The target is a fungal protein containing a heavy-metal-associated (HMA) domain, and the sequence used here may represent only that domain. The site lies mainly on two helices and a neighbouring strand, and combines lysine, arginine and glutamate side chains with small nonpolar ones.

Target sequence: MSEQPSQFKFEVAMSCSGCSGAVERALKKQEGVTNVEISLESQTVLVSAIAPATFEVVKEKIAKTGKEIKKSEIVDQVA

Starting antibody Fv: VH: QVQLQESGPGLVKPSQTLSLTCTVSGYSSSSLVFINWIRQHPGKGLEWIGYINYSGNTLYNPSLKSRVTISRDTSKNQFSLKLSSVTAADTAVYYCARDEFNDFYWGQGTLVTVSS VL: DVVMTQSPLSLPVTLGQPASISCRSSQSDEDFGHDEFLEWFQQRPGQSPRLLIYGAYNRASGVPDRFSGSGSGTDFTLKISRVEAEDVGVYYCYQEGEYSSTFGQGTKLEIK

Folding the sequences together gives this model.
């Protein structure tokens, strides 16, 4: 889908706002990421992205923060 | 294009709280937004004060952390800086800046003088 | 805390000649992906700063190709291949970190 964002959902081990801040700062540096929503309560990171930010690219960017990814999935639509 | 404009009092008395507002306009972007406050003392270099992101998470320069509060009001596209207990050493041009993946948009800057 | 040390602090250059500015971080055990979080800014006299280089190596939009960034780890360099009169100003390196962000002291480039 040309210009419509894909959504990727990650469950990430984040115990504090510093941890979620690190994830968000890293995703800021990934071309194609258009939105990030983080919940510390549910430990979820929801990423909206367009090319070149594919699922695997975004997943690797989060992994490089050193925070453990417990689950990951592609959400096939943008609301 | 993205435009940032700092506003607030140009003169603040020692021991008071410096309070500035950054109004962001002109660009409808993603929610992945980092608004930074940065200052420049007269004839000196740049000093990062802190940022706030769209989620409301803040990060502050450790040397200023006890005196700094950065906040946002997304309904007005405004971000504020408060710096408490000011002294003459806080006299500087204060900038707000919007940080994005491949660009960094700066306001014009506003001079705040702390004078006893 | 991270300290960013620039060298030189004053850089007089003959027009048309190359210029090189170094930036060194005091921190070796710190933030993820140092080069991704290393930027260079230019501040021309009387103006707000502008971004020159992001992610250590990448020119920002509208930046001439005579500007380039290099380095890794704790040592980074900004180069201007042929200095022009419009390049007069102060150049800052900037490191984003997990716990704070830090500017170098600045390097004042002047035409001699």
């Amino acid at each position: 889908m040309s210009e419509q964002p894909s959504q990727f959902k990650f469950e990430v081990a984040m115990s504090c706002s510093g941890c979620s801040g690190a994830v968000e700062r890293a995703l800021k540096k990934q071309e194609g990421v258009t939105n990030v929503e983080i919940s510390l309560e549910s430990q979820t990171v929801l990423v909206s992205a367009i090319a070149p930010a594919t699922f695997e690219v975004v997943k690797e960017k989060i992994a490089k923060t050193g925070k453990e990814i417990k689950k990951s999935e592609i959400v096939d639509q943008v609301a | 294009q993205v435009q940032l404009q700092e506003s607030g009092p140009g003169l603040v008395k020692p021991s008071q709280t410096l309070s500035l507002t950054c109004t962001v306009s002109g660009y409808s972007s993603s929610s992945l937004v980092f608004i930074n406050w940065i200052r420049q003392h007269p004839g000196k270099g740049l000093e990062w004060i802190g940022y706030i992101n769209y989620s409301g998470n803040t990060l502050y320069n450790p040397s200023l952390k006890s005196r700094v509060t950065i906040s946002r009001d997304t309904s007005k596209n405004q971000f504020s800086l408060k710096l408490s207990s000011v002294t003459a050493a806080d006299t500087a041009v204060y900038y707000c800046a919007r940080d994005e993946f491949n660009d960094f948009y700066w306001g014009q800057g506003t001079l705040v003088t702390v004078s006893s | 805390d991270v300290v960013m040390t620039q060298s030189p602090l004053s850089l007089p250059v003959t027009l048309g000649q190359p210029a090189s500015i170094s930036c060194r971080s005091s921190q070796s055990d710190e933030d993820f992906g140092h080069d991704e979080f290393l930027e260079w800014f230019q501040q021309r006299p009387g103006q707000s700063p502008r971004l020159l280089i992001y992610g250590a190596y990448n020119r920002a939009s509208g930046v001439p190709d005579r500007f380039s960034g290099s380095g890794s780890g704790t040592d980074f360099t900004l180069k201007i291949s042929r200095v022009e009169a419009e390049d007069v100003g102060v150049y800052y390196c900037y490191q984003e970190g997990e716990y704070s962000s830090t500017f170098g002291q600045g390097t004042k480039l002047e035409i001699k």

All structures and binding outcomes described here are computational predictions, not measurements. Antibody residues carry the prefix HC (heavy chain) or LC (light chain) and are numbered sequentially along each chain; residues without a prefix belong to the target. Each candidate is built from and compared with the baseline, the best design up to that point.

Candidate 1 carries HC L32V in CDR-H1, where the leucine rests against Glu24, Lys28, Val33 and Val36. Predicted affinity is essentially unchanged, and the baseline stays. Valine reaches only Lys28, suggesting that leucine's other contacts contribute little in this setting.

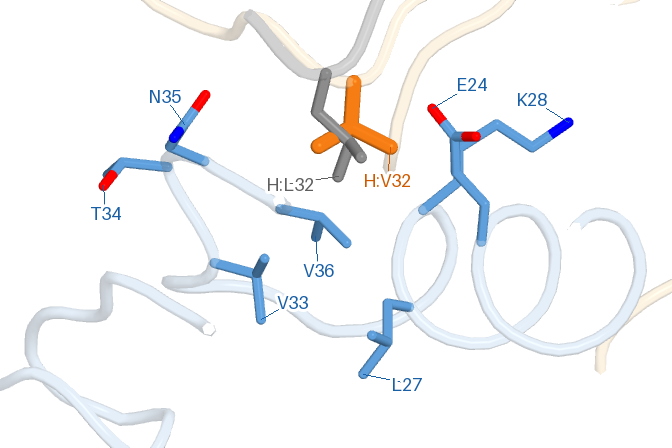
HC L32V beside Glu24, Lys28, Val33 and Val36, with the old side chain in gray, the new one in orange and target residues in blue. Dashes in these pictures mark polar contacts in a single prediction; some don't hold up in repeat predictions, and the text doesn't count them.

Candidate 2 introduces LC F37S in CDR-L1, replacing a ring that lies against Arg25 and Lys29. The modelled interaction gets much weaker, and the substitution is dropped. No reliable binding pose emerges. Arginine and lysine have long hydrocarbon stems, and serine is probably too small and polar to cover them as phenylalanine does.

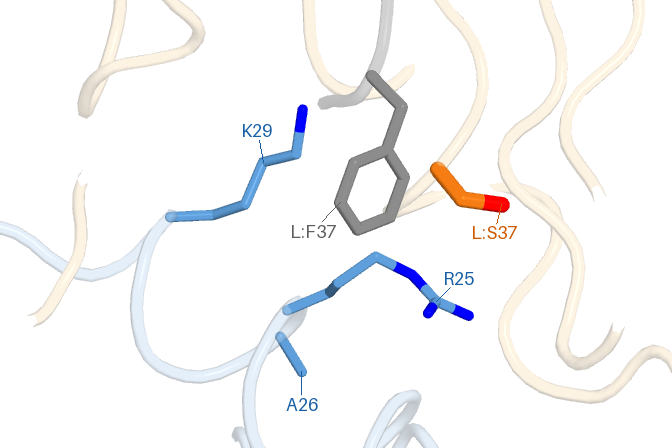
LC F37S with Arg25, Ala26 and Lys29.

In candidate 3, HC F34H alters a CDR-H1 ring that contacts Glu24, Arg25 and Lys28. Predicted affinity increases, and this design becomes the baseline. Histidine stays against Lys28 and hydrogen-bonds to Glu24, while HC Asn53 loses its own bond to that glutamate. Elsewhere, hydrogen bonds form to Val33 and Arg25, and LC salt bridges to Lys28 and Lys67 disappear. A compact polar ring plausibly suits this spot because it can both pack and satisfy a carboxylate.

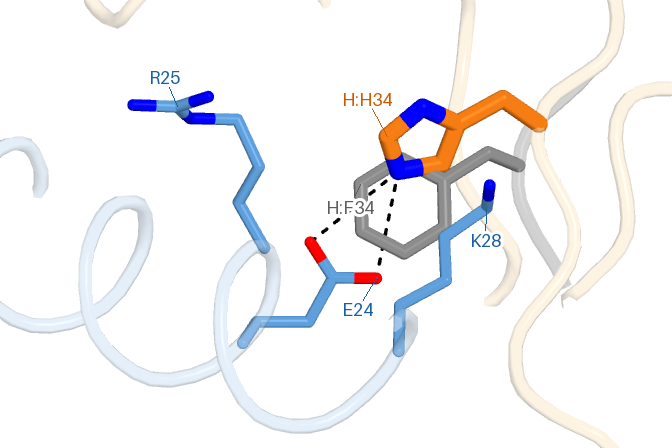
HC F34H with Glu24, Arg25 and Lys28.

Candidate 4 combines HC H34Y, HC F101A and LC E98D. In the baseline, HC His34 engages Glu24 and Lys28, HC Phe101 in CDR-H3 covers Lys29, Gln30 and Glu31, and LC Glu98 in CDR-L3 only grazes Ala22 and Arg25. The predicted effect is negative, so none is kept. Tyrosine retains a hydrogen bond to Glu24 and aspartate forms a salt bridge with Arg25, but alanine hardly reaches the target. Lost packing at HC position 101 may contribute, although the three effects cannot be separated.

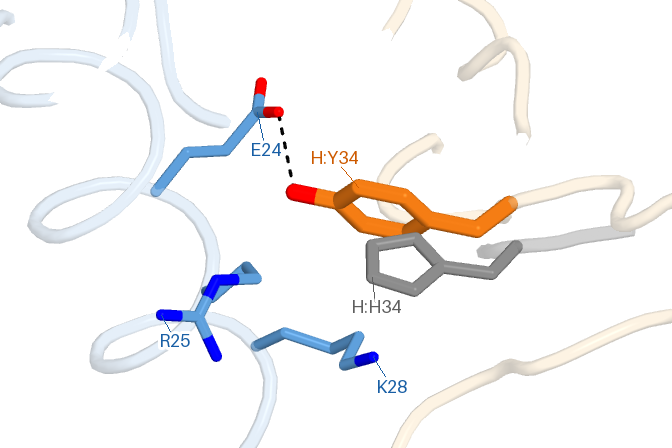
HC H34Y with Glu24, Arg25 and Lys28.

HC E100L, in candidate 5, replaces a CDR-H3 glutamate that has only marginal contact with Lys28. The change is predicted to destabilize the complex and is discarded. Leucine is equally peripheral, and neighbouring residues even gain contacts, so the contacts do not explain the result. One possibility is that a negative charge helps near this basic surface without forming a direct pair.

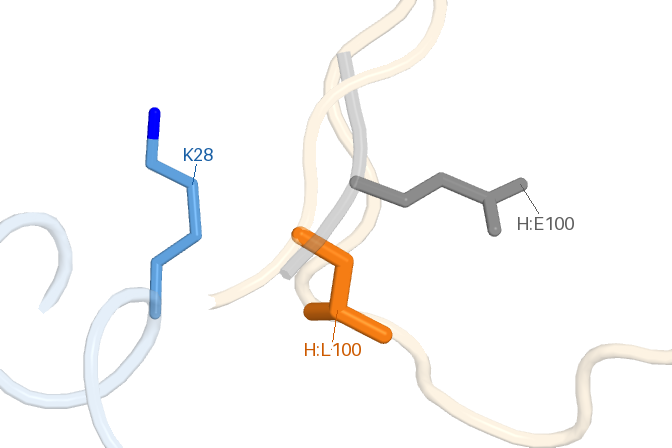
HC E100L with Lys28.

Candidate 6 makes LC G97L at a CDR-L3 glycine that just brushes Arg25. The modelled interaction is about as strong as before, and the baseline is retained. Leucine also barely meets Arg25, while hydrogen bonds from HC Ser30 to Val33 and from LC Glu96 to Arg25 are lost. The extra bulk appears to find no useful surface.

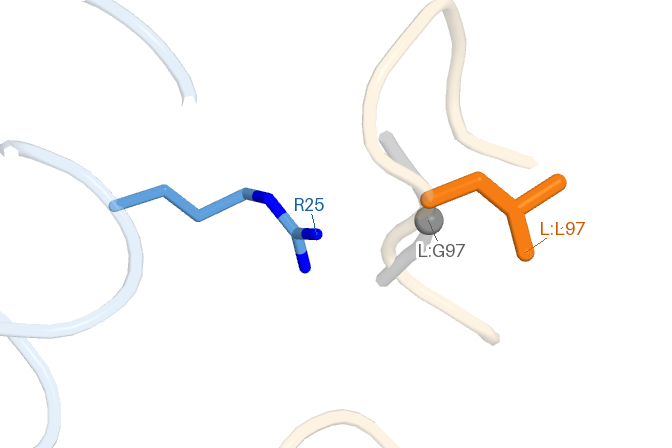
LC G97L with Arg25.

Candidate 7 carries HC D99G, in CDR-H3. The aspartate forms a salt bridge with Lys28 and also hydrogen-bonds to it through its backbone. Predicted affinity decreases sharply, and the aspartate stays. Glycine makes neither interaction and scarcely contacts the lysine. The missing charge pair is the likely cause, perhaps compounded by a more flexible loop.

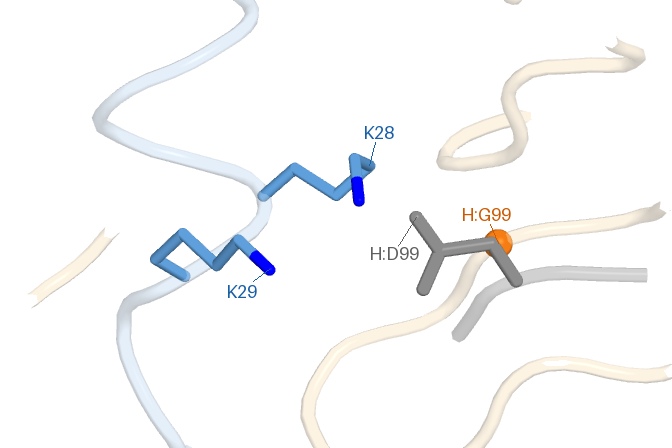
HC D99G with Lys28 and Lys29.

In candidate 8, LC E96R replaces a CDR-L3 glutamate that pairs with Lys29 and makes a backbone hydrogen bond to Arg25. The predicted effect is strongly negative, and the candidate is set aside. Its position on the target cannot be modelled with confidence. Reversing the charge presumably exchanges attraction for repulsion beside Arg25, Lys28 and Lys29.

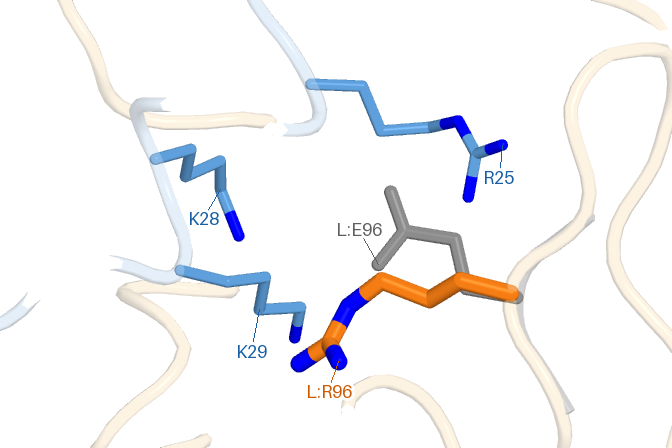
LC E96R, overlaid on the baseline pose, with Arg25, Lys28 and Lys29.

Candidate 9 introduces HC H34K, where the histidine bonds to Glu24 and leans on Lys28. This is predicted to destabilize the complex severely, so histidine remains. No dependable pose is obtained. Lysine could in principle pair with Glu24, but it lacks a flat ring and would bring a full positive charge close to Lys28, which may account for the loss.

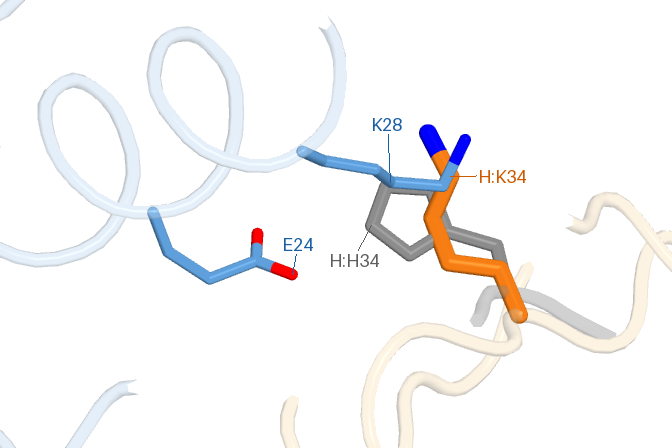
HC H34K, overlaid on the baseline pose, with Glu24 and Lys28.

Candidate 10 combines HC L32F, LC D31T and LC E96M. HC Leu32 contacts Lys28, Val33, Asn35 and Val36, LC Asp31 in CDR-L1 has no persistent target contact, and LC Glu96 engages Arg25 and Lys29. The modelled interaction becomes far weaker, and all three are dropped. The pose shifts: phenylalanine adds contact with Glu24, threonine remains unengaged, and methionine merely rests on Arg25. HC His34 also loses Lys28, and LC Phe37 loses Lys29. Removal of the charge at LC position 96 is a plausible cause, consistent with candidate 8, but is not isolated here.

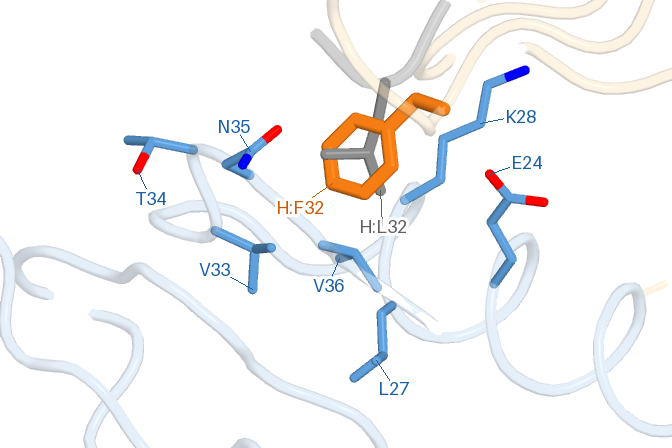
HC L32F with Glu24, Lys28 and Val33 through Val36.

Candidate 11 brings together HC F101H, LC D31S and LC E36W. Beforehand, HC Phe101 lies across Lys29, Gln30 and Glu31, LC Asp31 has no stable partner, and LC Glu36 in CDR-L1 pairs with Lys61. Predicted affinity decreases, leaving the baseline in place. Histidine hydrogen-bonds to the backbone of Lys28 and Val33, serine skims Thr65 and Gly66, and tryptophan settles against Ala26, Lys61 and Lys64. These additions may fail to repay the lost Lys61 salt bridge and the lost ring packing on Lys29.

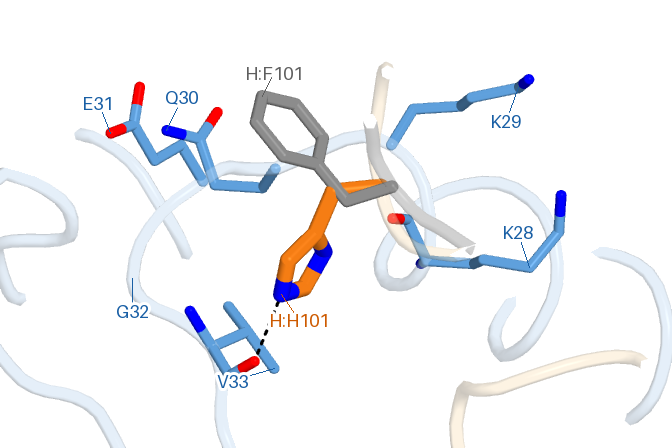
HC F101H with the stretch from Lys28 to Val33.

Candidate 12 contains HC L32Y, LC D31Y and LC E98D. HC Leu32 sits against Lys28, Val33, Asn35 and Val36, LC Asp31 makes no lasting contact, and LC Glu98 is at the fringe of Ala22 and Arg25. The modelled interaction gets stronger, and all three substitutions enter the baseline. HC Tyr32 packs against Glu24, Lys28 and Val33 through Val36, hydrogen-bonds to Glu24, and makes a backbone-to-backbone bond with Val33. LC Asp98 contacts Gly18 and Ala22 and forms a salt bridge with Arg25, whereas LC Tyr31 has no steady partner. In CDR-H2, HC Asn53 regains Glu24 and HC Ser55 bonds to the Val36 backbone. The broad tyrosine contact and the new charge pair are both credible contributors, but neither can be credited alone; LC E98D was also part of candidate 4.

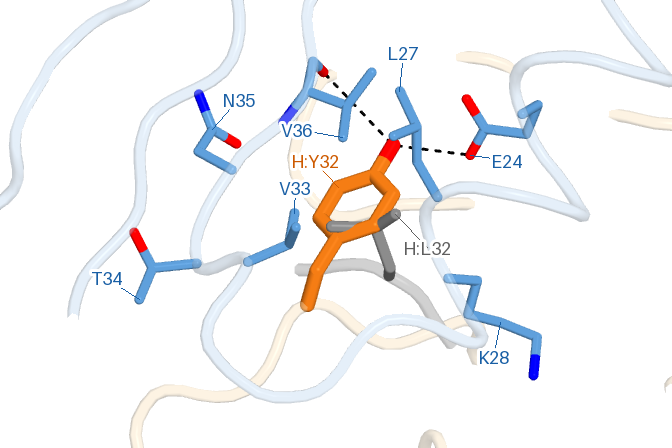
HC L32Y with Glu24, Lys28 and Val33 through Val36.

Candidate 13 applies HC H34Y alone to this baseline, in which the histidine bonds to Glu24 and packs against it and Lys28. Predicted affinity decreases steeply, and the substitution is rejected. Tyrosine preserves those contacts and adds a bond to the Glu24 backbone, but HC Tyr32 loses its packing on Glu24 and its backbone bond with Val33. The larger ring may crowd its neighbour, so an additional hydrogen bond need not improve the interface.

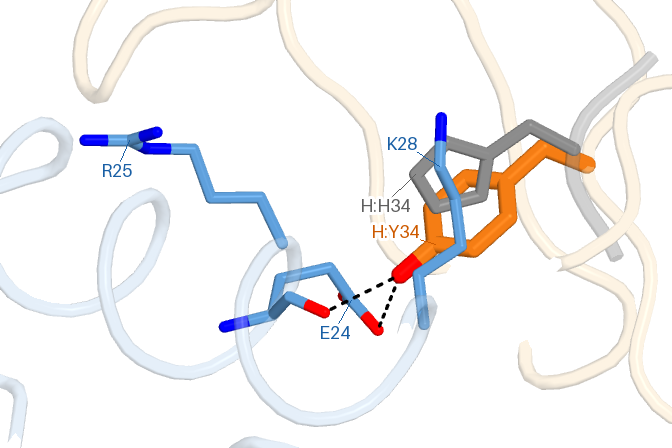
HC H34Y with Glu24, Arg25 and Lys28.

Candidate 14 combines HC S31G, HC H34Y and LC F32K. HC Ser31 in CDR-H1 lightly touches Val33 and Thr34, HC His34 engages Glu24 and Lys28, and LC Phe32 in CDR-L1 lies against Arg25, Ala26 and Thr65. The set is predicted to destabilize the complex greatly and is not adopted. Glycine remains marginal, lysine finds no consistent contact, and although HC Tyr34 bonds to Glu24, HC Tyr32 again loses its backbone bond with Val33. Since HC H34Y alone produces a large predicted loss, the cost of the other two substitutions is uncertain.

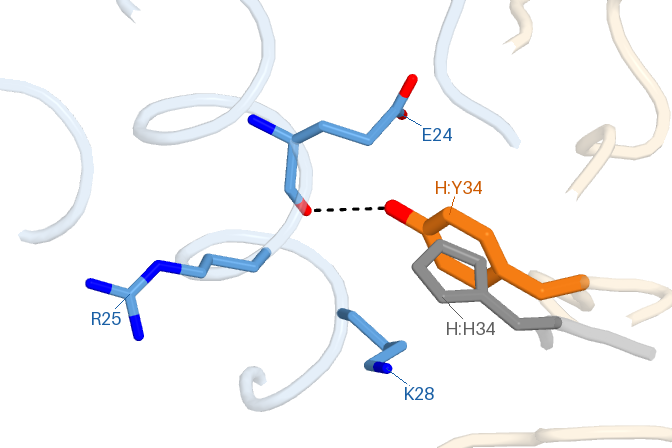
HC H34Y with Glu24, Arg25 and Lys28.

Candidate 15 makes HC D99T, replacing the aspartate that lies against Lys28 and forms a salt bridge with it. The modelled interaction gets much weaker, and the baseline stands. Threonine hardly reaches Lys28, and the salt bridge between LC Glu96 and Lys29 also disappears, despite new backbone hydrogen bonds nearby. Together with the glycine variant, this suggests that the position needs a negative charge and that polarity alone is insufficient.

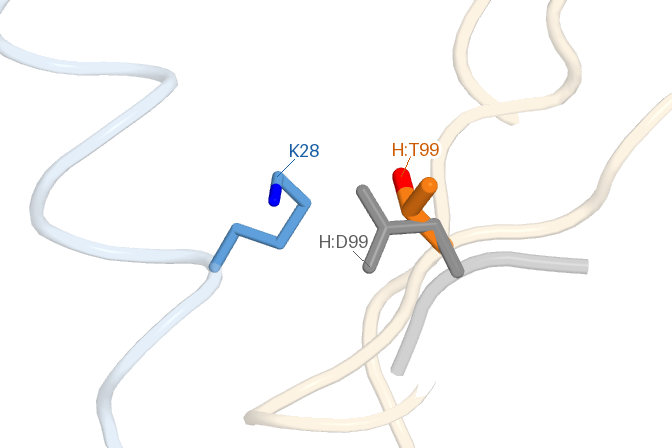
HC D99T with Lys28.

The best design overall is candidate 12, which differs from the start by HC L32Y, HC F34H, LC D31Y and LC E98D. Its predicted affinity exceeds that of the starting Fv, and its interface is modelled with moderate confidence.

Final sequence: VH: QVQLQESGPGLVKPSQTLSLTCTVSGYSSSSYVHINWIRQHPGKGLEWIGYINYSGNTLYNPSLKSRVTISRDTSKNQFSLKLSSVTAADTAVYYCARDEFNDFYWGQGTLVTVSS VL: DVVMTQSPLSLPVTLGQPASISCRSSQSDEYFGHDEFLEWFQQRPGQSPRLLIYGAYNRASGVPDRFSGSGSGTDFTLKISRVEAEDVGVYYCYQEGDYSSTFGQGTKLEIK

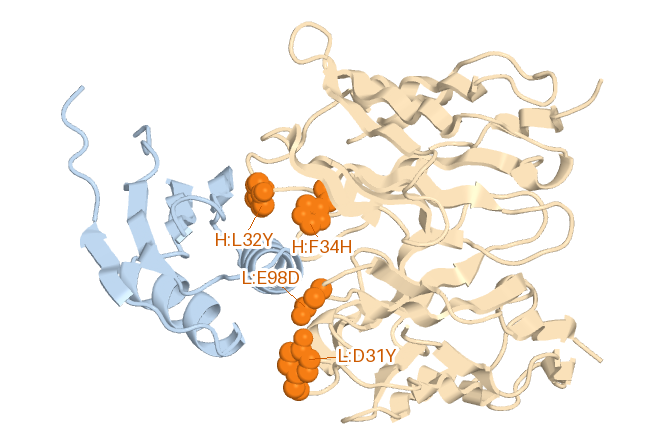
The final complex, with the target in pale blue, the binder in pale orange and side chains that differ from the start as orange spheres.

The predictions favor a binder that meets Arg25, Lys28 and Lys29 with carboxylates for their charged tips and aromatic rings for their stems. Single substitutions give the clearest support to HC Asp99 opposite Lys28, LC Glu96 beside Lys28 and Lys29, and LC Phe37 across Arg25 and Lys29. HC Glu100 is also preferred to leucine despite its slight contact. At Glu24, the preferred partner is a compact, hydrogen-bonding ring, with histidine at HC position 34 outperforming phenylalanine, tyrosine and lysine.

Support for HC Tyr32 along Val33 to Val36 and LC Asp98 at Arg25 comes only from combined substitutions, as does the case for retaining HC Phe101, LC Phe32 and LC Glu36. The predictions argue against removing the central acidic groups, adding positive charge beside the basic cluster, exchanging LC Phe37 for a small polar residue, or enlarging HC His34 to tyrosine for the sake of more contacts.